# Shaping a minibinder for phosphoglycolate phosphatase

The target is phosphoglycolate phosphatase from Alteromonadaceae, an enzyme that removes the phosphate from 2-phosphoglycolate. The site is formed mostly by helices, with some adjoining loops, and mixes hydrophobic and polar side chains.

Target sequence, which may be one domain of the protein: MFNFSNVRAIIFDLDDTLVKTSLDFVTLKAEIGCTKEDDILSYIARIDCPIERASANQIVLDHEIQDAHTSVWLPGALTFVNQARATGLPLAIVTRNCQLATQIKIANNNIPIDIVLTRDDAPAKPDPTGLLSIAKNWQIAPPDIAYIGDYIYDIQAAHNANMQAWLYKQESNEHLYDYGKNLRYIAAQQD

Starting minibinder, 63 residues: MSRRRKFRLLRHKISVEDDEVRFRFVFESRGREYEVEVSFPVEADPSSGRILKAFEAEARRAA

Folding the sequences together gives this model.
Amino acid sequence: MFNFSNVRAIIFDLDDTLVKTSLDFVTLKAEIGCTKEDDILSYIARIDCPIERASANQIVLDHEIQDAHTSVWLPGALTFVNQARATGLPLAIVTRNCQLATQIKIANNNIPIDIVLTRDDAPAKPDPTGLLSIAKNWQIAPPDIAYIGDYIYDIQAAHNANMQAWLYKQESNEHLYDYGKNLRYIAAQQD
Amino acid sequence: MSRRRKFRLLRHKISVEDDEVRFRFVFESRGREYEVEVSFPVEADPSSGRILKAFEAEARRAA
């Protein structure tokens, strides 16, 4: 069980940590015309033609908004957030989602977390800038902050920020359970 | 603490025509459905945050 006495604050990833995502990256990359090895956002940024770049950005936005409409809480995630709130811990979200999709997910799920940084606000994970800016605003030392995510970028961002890296345990991320000496995990199920 | 907006985005359509990108949003507020449209020049290539801000302004006028 996660021990709320061992942290002074918690930062969450959004997708596949708090809410379920169904975004199909294979289809999205095919529609954009990039390879599976490409980072979609970096690929689009390199498109010179403004009309082509706008069209590619629209394809990404369309997929993100569609996903946002269907997102729901992961099992146990709302309970965990409410437990953290009951202890008075400051909470935040840092996500690679765009701002529009993020707002839809928060509103439709009534996510009770007010501090939110999206890809419109800071360089994307694994860059630690978003995490460090939150720590600075809270005036809390990074080692006292838990960052909870589900993917390699989350673990890397937490390590880059000198924060506690926590993995929201799922079948799809079992290959990450042994990643680095500072990785910890939380069970997805809670009754 | 923060101001709560009591609307929910239900569906959307994005189109590009004649040098404009148009976003049509259908949203619900307090049990009623509304439709708003925001548009930008293609060259503007607006961020999601600019689109959201424009949507919120139109939604407040409509609802």
């Amino acid at each position: 069980m996660f021990n709320f006495s061992n942290v002074r604050a918690i930062i969450f990833d959004l997708d596949d940590t708090l809410v379920k995502t169904s975004l199909d990256f294979v289809t999205l990359k095919a529609e954009i015309g990039c390879t599976k090895e490409d980072d979609i956002l970096s690929y689009i940024a390199r498109i010179d033609c403004p009309i082509e770049r706008a069209s590619a950005n629209q394809i990404v936005l369309d997929h993100e908004i569609q996903d946002a409409h269907t997102s729901v809480w992961l099992p146990g995630a709302l309970t965990f957030v409410n437990q953290a709130r009951a202890t008075g811990l400051p909470l935040a979200i840092v996500t690679r989602n765009c701002q529009l999709a993020t707002q839809i997910k928060i509103a439709n799920n009534n996510i009770p977390i007010d501090i939110v940084l999206t890809r419109d606000d800071a360089p994307a994970k694994p860059d630690p800038t978003g995490l460090l800016s939150i720590a600075k605003n809270w005036q809390i030392a990074p080692p006292d902050i838990a960052y909870i995510g589900d993917y390699i970028y989350d673990i890397q961002a937490a390590h880059n920020a000198n924060m506690q890296a926590w993995l929201y345990k799922q079948e799809s991320n079992e290959h990450l359970y042994d990643y680095g000496k500072n990785l910890r995990y939380i069970a997805a199920q809670q009754d | 603490m923060s101001r709560r907006r009591k609307f929910r985005l239900l569906r959307h359509k994005i189109s590009v025509e004649d040098d404009e990108v148009r976003f049509r949003f259908v949203f619900e507020s307090r049990g009623r459905e509304y439709e708003v449209e925001v548009s930008f020049p293609v060259e503007a290539d607006p961020s999601s945050g600019r689109i959201l801000k424009a949507f919120e302004a139109e939604a407040r006028r409509a609802a």

The binder meets the site with two strands, a loop and a helix. Its strands lie against target Q58, L61, D62, I65, H69 and I104, while its helix rests near target Q99, L100 and Q103.

Each mutant is built on the best design so far, called the baseline, and compared with it. All replacements are in the binder. The structures and binding effects are computed estimates that only experiments could confirm.

## The strands and the helix

In the presence of I to V at position 14, predicted binding to the target appears diminished. I14, on the binder's first strand, packs against target Q58, L61 and D62, whereas the mutant cannot be placed on the target with confidence. Valine keeps the branched shape that suits a strand but is one carbon smaller, so it may fall short of that surface. The baseline keeps I14.

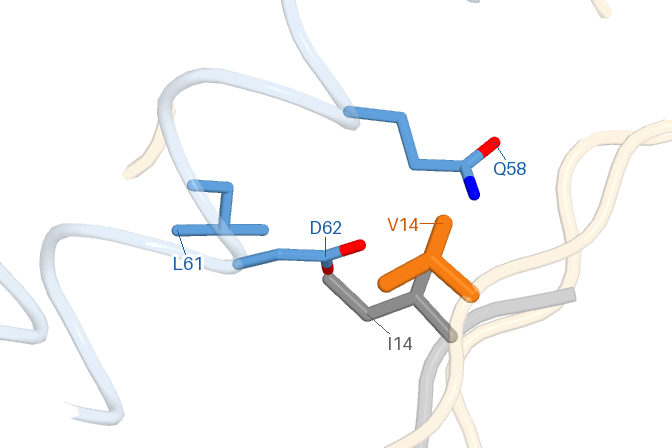
I to V at position 14 beside target Q58, L61 and D62, with the old side chain in gray, the new one in orange and target residues in blue. In every panel, a dashed line is a polar contact in that particular model; the text counts only contacts that most of the models share.

The next mutant combines S to R at position 15 with L to I at position 52, and its predicted binding is roughly preserved. S15, on the first strand, only grazes target Q58, while L52, on the binder's helix, rests against target Q99, L100 and Q103. The mutant's pose is uncertain, so contacts cannot show whether both replacements are harmless or one offsets the other. Neither is carried forward.

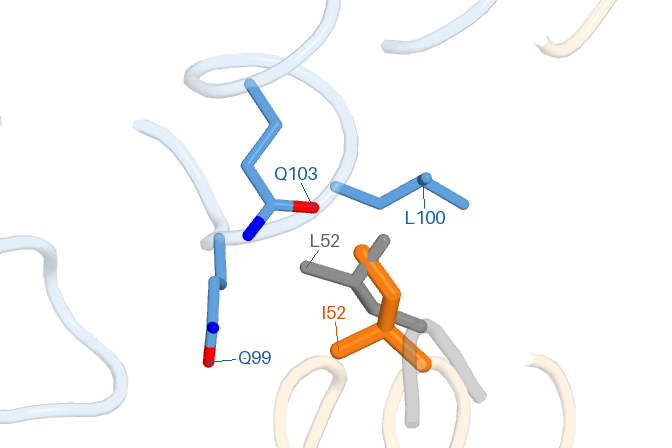
L to I at position 52, with target Q99, L100 and Q103.

Under H to V at position 12 together with F to Y at position 23, predicted affinity goes up sharply. H12, on the first strand, hydrogen-bonds to target D62 and packs on target I65 and Q66. In the mutant the binder shifts, and V12 packs on target I104 while its backbone hydrogen-bonds to target H69. On the second strand, Y23 keeps the phenylalanine's contact with target L61 and adds a hydrogen bond to target Q58, which its hydroxyl makes possible.

In the shifted pose, binder R8 gains hydrogen bonds to target N110 and the backbone of target A107, and binder R11 settles against target H69. Binder I14 leaves target Q58, and binder D45 loses its salt bridge with target R53. A compact hydrophobic residue at 12 and a polar ring at 23 plausibly suit this new seating, though the mutant cannot divide the credit between them. Both enter the baseline.

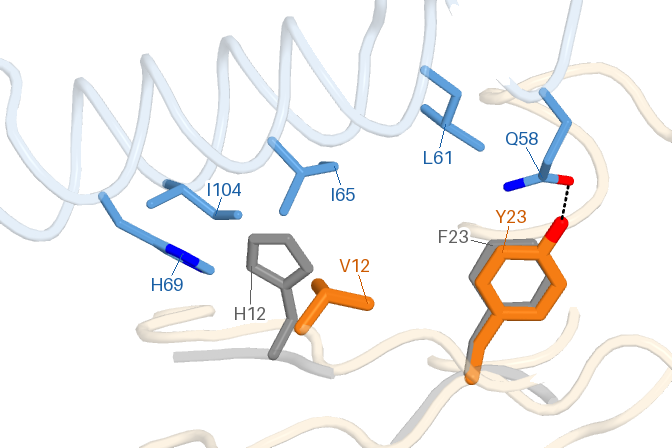
H to V at position 12 and F to Y at position 23, with the old binder laid onto the new pose beside target Q58, L61, I65, H69 and I104.

## The binder's loops

It seems that the variant with V to L at position 42 binds more strongly than the baseline in the model. V42, in the loop before the binder's helix, scarcely reaches target A54, whereas L42 packs on both target A54 and S55. Leucine's extra length probably closes a gap over these small residues. Binder I14 also gains contact with target I65, and binder V21 with target Q58, although Y23 loses its packing on target L61. L42 is carried forward.

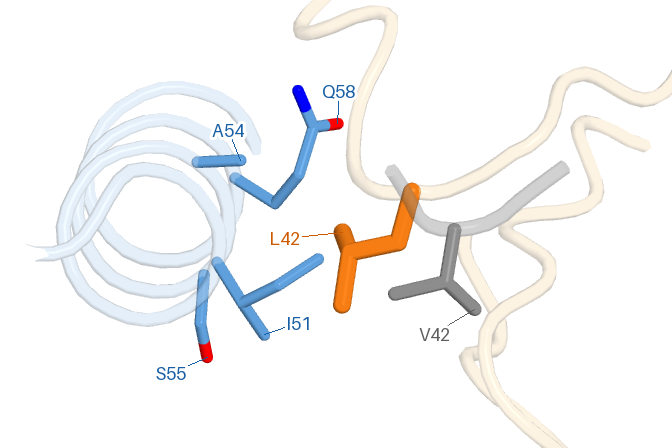
V to L at position 42, with target I51, A54, S55 and Q58.

Here K to A at position 6 and P to K at position 46 together lower predicted binding greatly. Both original residues sit in loops at the fringe of the interface, K6 brushing target D114 and P46 brushing target Q58. The mutant has no dependable pose, and such faint contacts do not explain so large a loss. The proline may hold its loop in shape, or the lysine may offer a useful charge near the aspartate. Both replacements are dropped.

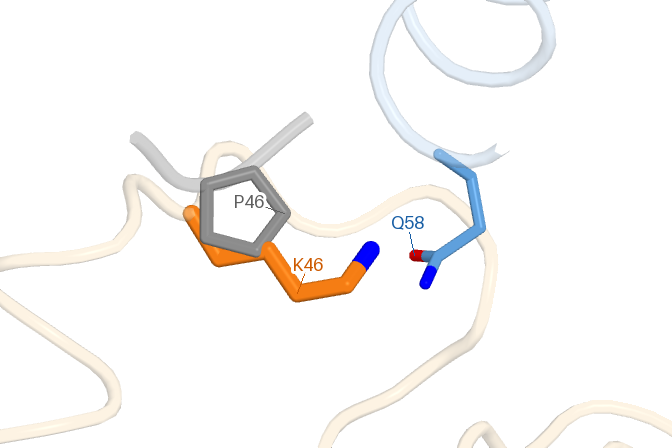
P to K at position 46, with target Q58.

If the loop replacement D to I at position 45 is made, predicted binding is likely to be much poorer. D45 packs on target A54 and N57 and hydrogen-bonds to N57, while the mutant finds no convincing placement. An isoleucine side chain cannot form a hydrogen bond. Aspartate just ahead of a helix also often steadies the local backbone, so the replacement may cost both a contact and the loop's shape. D45 stays.

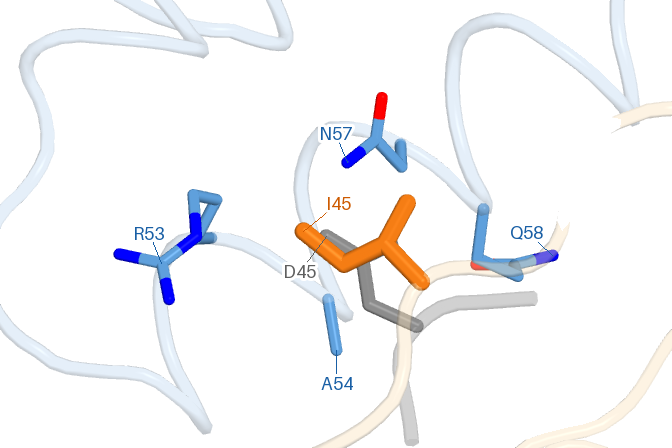
D to I at position 45, with target R53, A54, N57 and Q58.

## The second strand and the helix

In the presence of Y to F at position 23 and A to R at position 57, computed binding appears greatly diminished. Without the hydroxyl, the ring at 23 packs on target L61 and no longer hydrogen-bonds to target Q58. Binder L9 loses target Q103 and binder I14 loses target I65, although binder S48 gains packing on target Q99.

Position 57, on the binder's helix, makes no lasting target contact as either residue. The lost hydrogen bond is therefore the more visible suspect, but the arginine could act indirectly. The baseline keeps Y23 and A57.

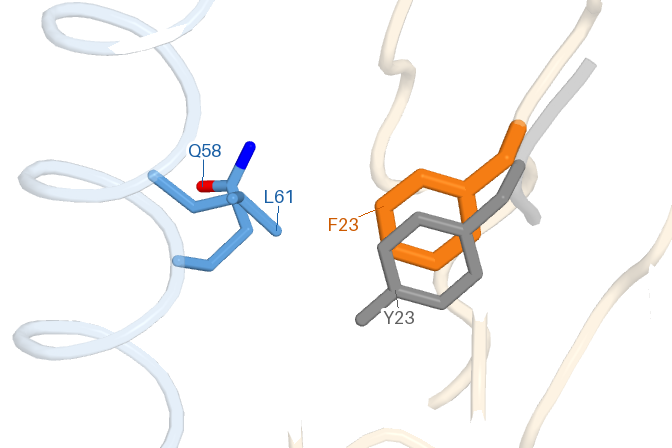
Y to F at position 23, with target Q58 and L61.

The next mutant carries L to Y at position 52, and its predicted binding is enhanced. The tyrosine packs on the same target residues as the leucine, Q99, L100 and Q103. Nearby, the backbone of binder G49 regains a hydrogen bond to target D120 that was present in the starting design. A broad ring with a polar tip may cover this patch of leucine and glutamines better than either leucine or isoleucine. Y52 joins the baseline.

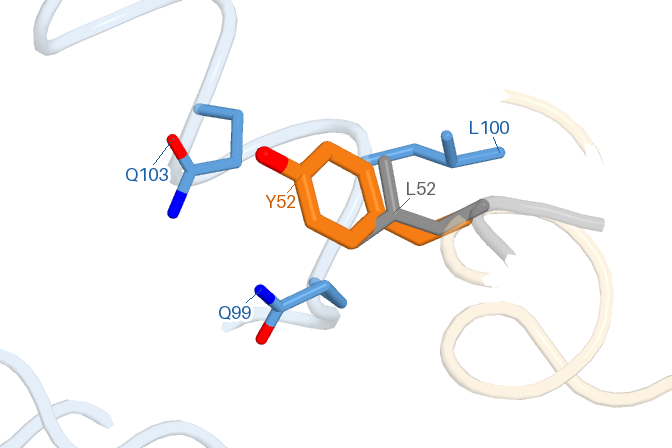
L to Y at position 52, with target Q99, L100 and Q103.

## The start of the first strand

Under L to R at position 10, predicted affinity holds about steady. L10 hydrogen-bonds to target N108 through its backbone. R10 keeps that bond and adds side-chain hydrogen bonds to target N108 and the backbone of target A107, while binder E43 loses its packing on target I51. New hydrogen bonds need not bring a net gain, since a flexible, charged side chain must give up water and freedom of movement to make them. The baseline retains L10.

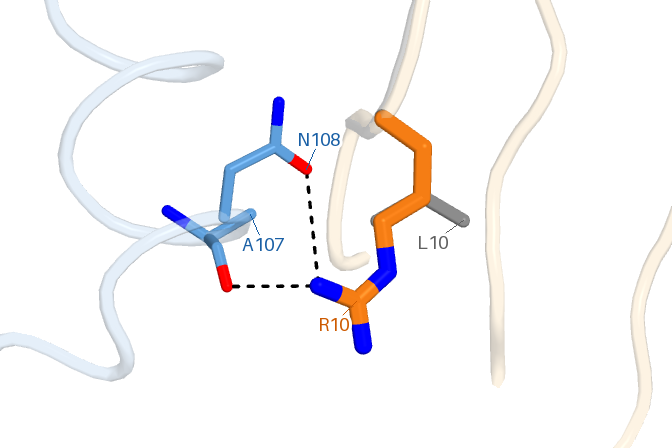
L to R at position 10, with target A107 and N108.

It seems that the variant with L to F at position 10 and S to P at position 47 binds far less strongly than the baseline in the model. F10 packs on target H69, and its backbone hydrogen bond moves there from target N108. Binder V12 loses its own bond to H69 and its packing on target I104, and binder L9 leaves target Q103. New packing of binder I14 on target Q58 and binder F25 on target L100 apparently does not compensate.

This pattern suggests that the strand has slid along the target. However, the loop residue at 47 also loses its light touch on target D120, and proline could distort the entry to the helix. Either replacement may be responsible, and neither is kept.

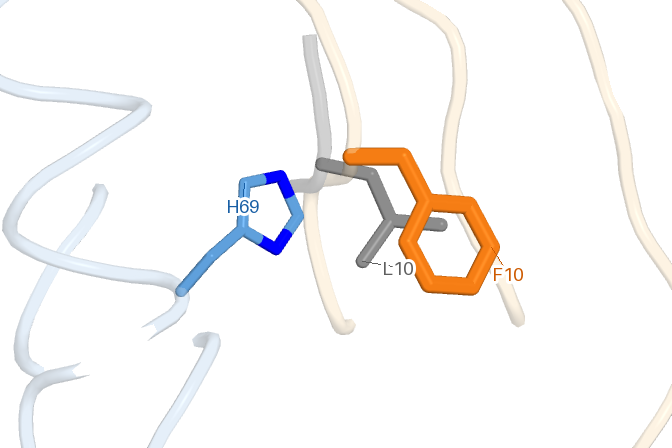
L to F at position 10, with the old binder laid onto the new pose beside target H69.

Here R to Y at position 8 and Y to R at position 23 together lower predicted binding steeply. R8 packs on target A107 and hydrogen-bonds to its backbone and to target N110, while Y23 bonds to target Q58. No reliable pose emerges for the mutant. Tyrosine lacks arginine's spread of hydrogen-bond donors, and arginine lacks tyrosine's rigid ring, so the exchange may disturb both places. The baseline is unchanged.

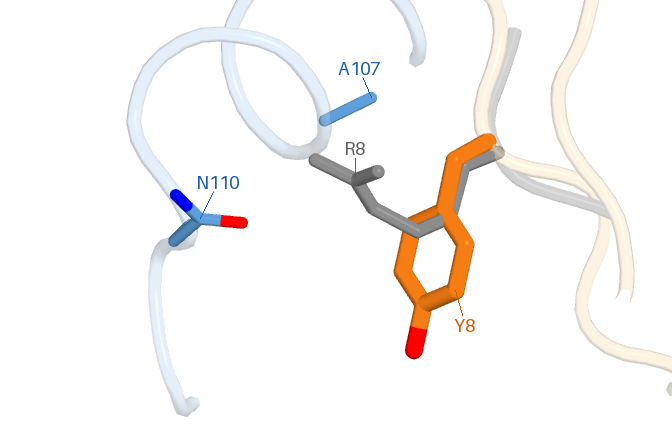
R to Y at position 8, with the variant laid onto the earlier design's pose beside target A107 and N110.

## Around target L61, I65 and L100

If Y to S at position 23 is made, predicted binding is likely to be far poorer. The baseline's tyrosine hydrogen-bonds to target Q58, whereas the mutant's position on the target is unresolved. Serine also has a hydroxyl, but holds it close to the backbone. This single replacement suggests that the ring's reach and bulk matter, and that a hydroxyl alone is not enough. Y23 stays.

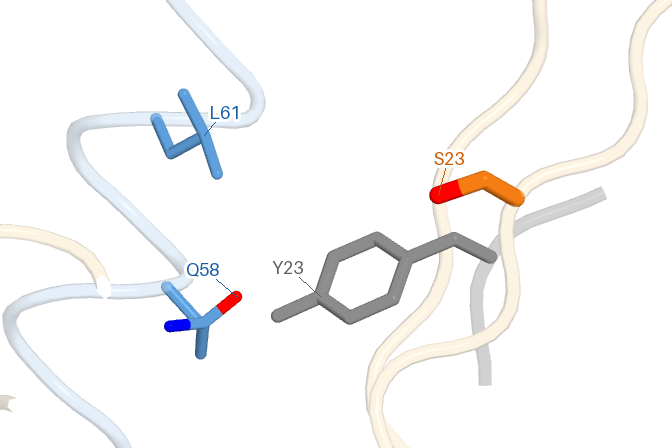
Y to S at position 23, with the variant laid onto the earlier design's pose beside target Q58 and L61.

In the presence of I to E at position 51, modelled binding appears severely diminished. The binder's I51, on its helix, packs on target L100, and the mutant yields no trustworthy complex. Glutamate would put a charge against a hydrophobic side chain that cannot make up for the water it sheds, a likely reason for the loss. The isoleucine is retained.

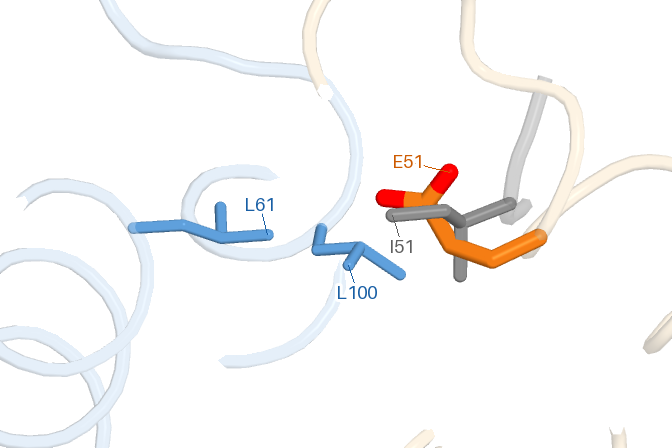
I to E at position 51, with the variant laid onto the earlier design's pose beside target L61 and L100.

The next mutant has V to Y at position 12, and its predicted binding is greatly diminished. V12 packs on target I65 and I104, with its backbone bonded to target H69. The mutant cannot be confidently placed. A large ring probably does not fit where the strand lies so close to the target, in keeping with the different seating seen with histidine here. V12 stays.

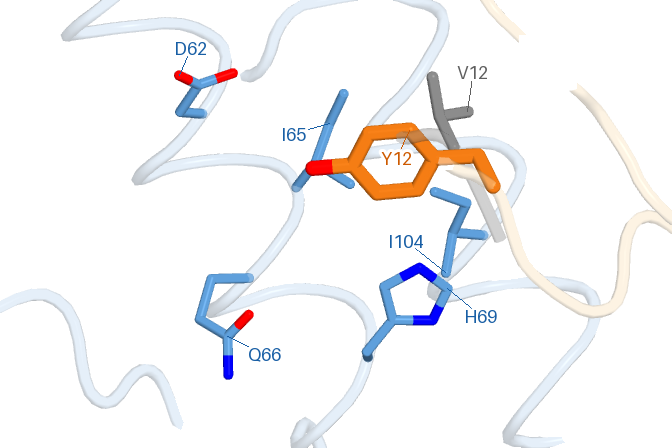
V to Y at position 12, with target D62, I65, Q66, H69 and I104.

Under L to W at position 9 together with V to M at position 12, predicted affinity goes down sharply. L9, on the first strand, packs on target Q103 and I104. W9 keeps I104 and forms a backbone hydrogen bond to target N108, but loses Q103. M12 still touches target I65, yet loses target I104 and the backbone bond to target H69.

Binder R8 also lets go of target A107 and N110, while binder F25 gains packing on target L100. The larger side chains may push the strand out of place, though their separate effects are unknown. Neither is adopted.

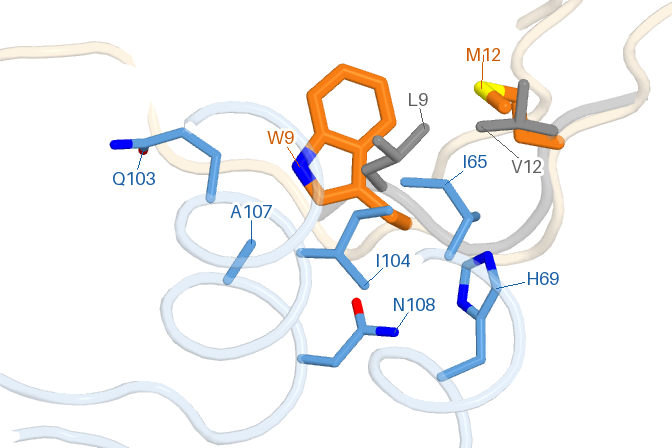
L to W at position 9 and V to M at position 12, with the old binder laid onto the new pose beside target I65, H69, Q103, I104, A107 and N108.

## The interface as a whole

The best design carries H to V at position 12, F to Y at position 23, V to L at position 42 and L to Y at position 52. It is predicted to bind far better than the starting design, and its interface is modelled with confidence.

Its sequence is: MSRRRKFRLLRVKISVEDDEVRYRFVFESRGREYEVEVSFPLEADPSSGRIYKAFEAEARRAA

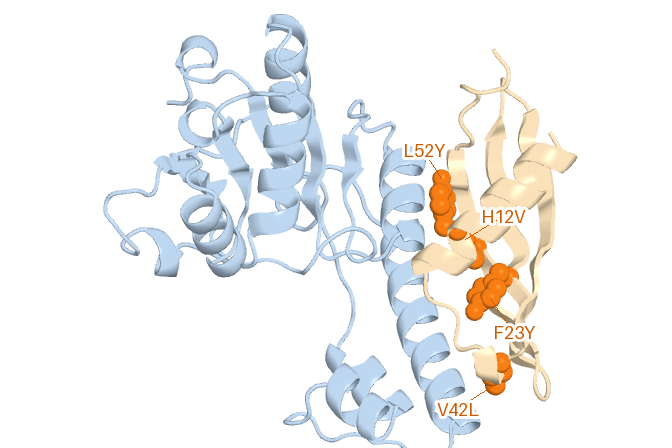
The whole final complex, with the target in pale blue, the binder in pale orange and the side chains that differ from the start as orange spheres.

Along the first strand, the predictions favor a close fit of modest hydrophobic side chains. These are valine at 12 against target I65 and I104, isoleucine at 14 against target L61, D62 and I65, and probably leucine at 9 against target Q103 and I104. This seating allows backbone hydrogen bonds from position 10 to target N108 and from position 12 to target H69, and lets binder R8 reach target A107 and N110. Position 10 tolerates arginine without a predicted gain.

Elsewhere, the predictions favor tyrosine at 23 to reach target Q58, leucine at 42 to cover target A54, and aspartate at 45 to bond with target N57. On the helix, binder S48 and G49 hydrogen-bond to the target backbone at Q99 and L100 and to target D120, respectively. Beside them, the favored choices are a hydrophobic residue at 51 against target L100 and tyrosine at 52 across target Q99, L100 and Q103.

The computed results argue against a bulky residue at 12, a shorter one at 14 or 23, a hydrophobic one at 45 and a negative charge at 51. They also urge caution with replacements around the loop positions 46 and 47, although those appear only in combinations.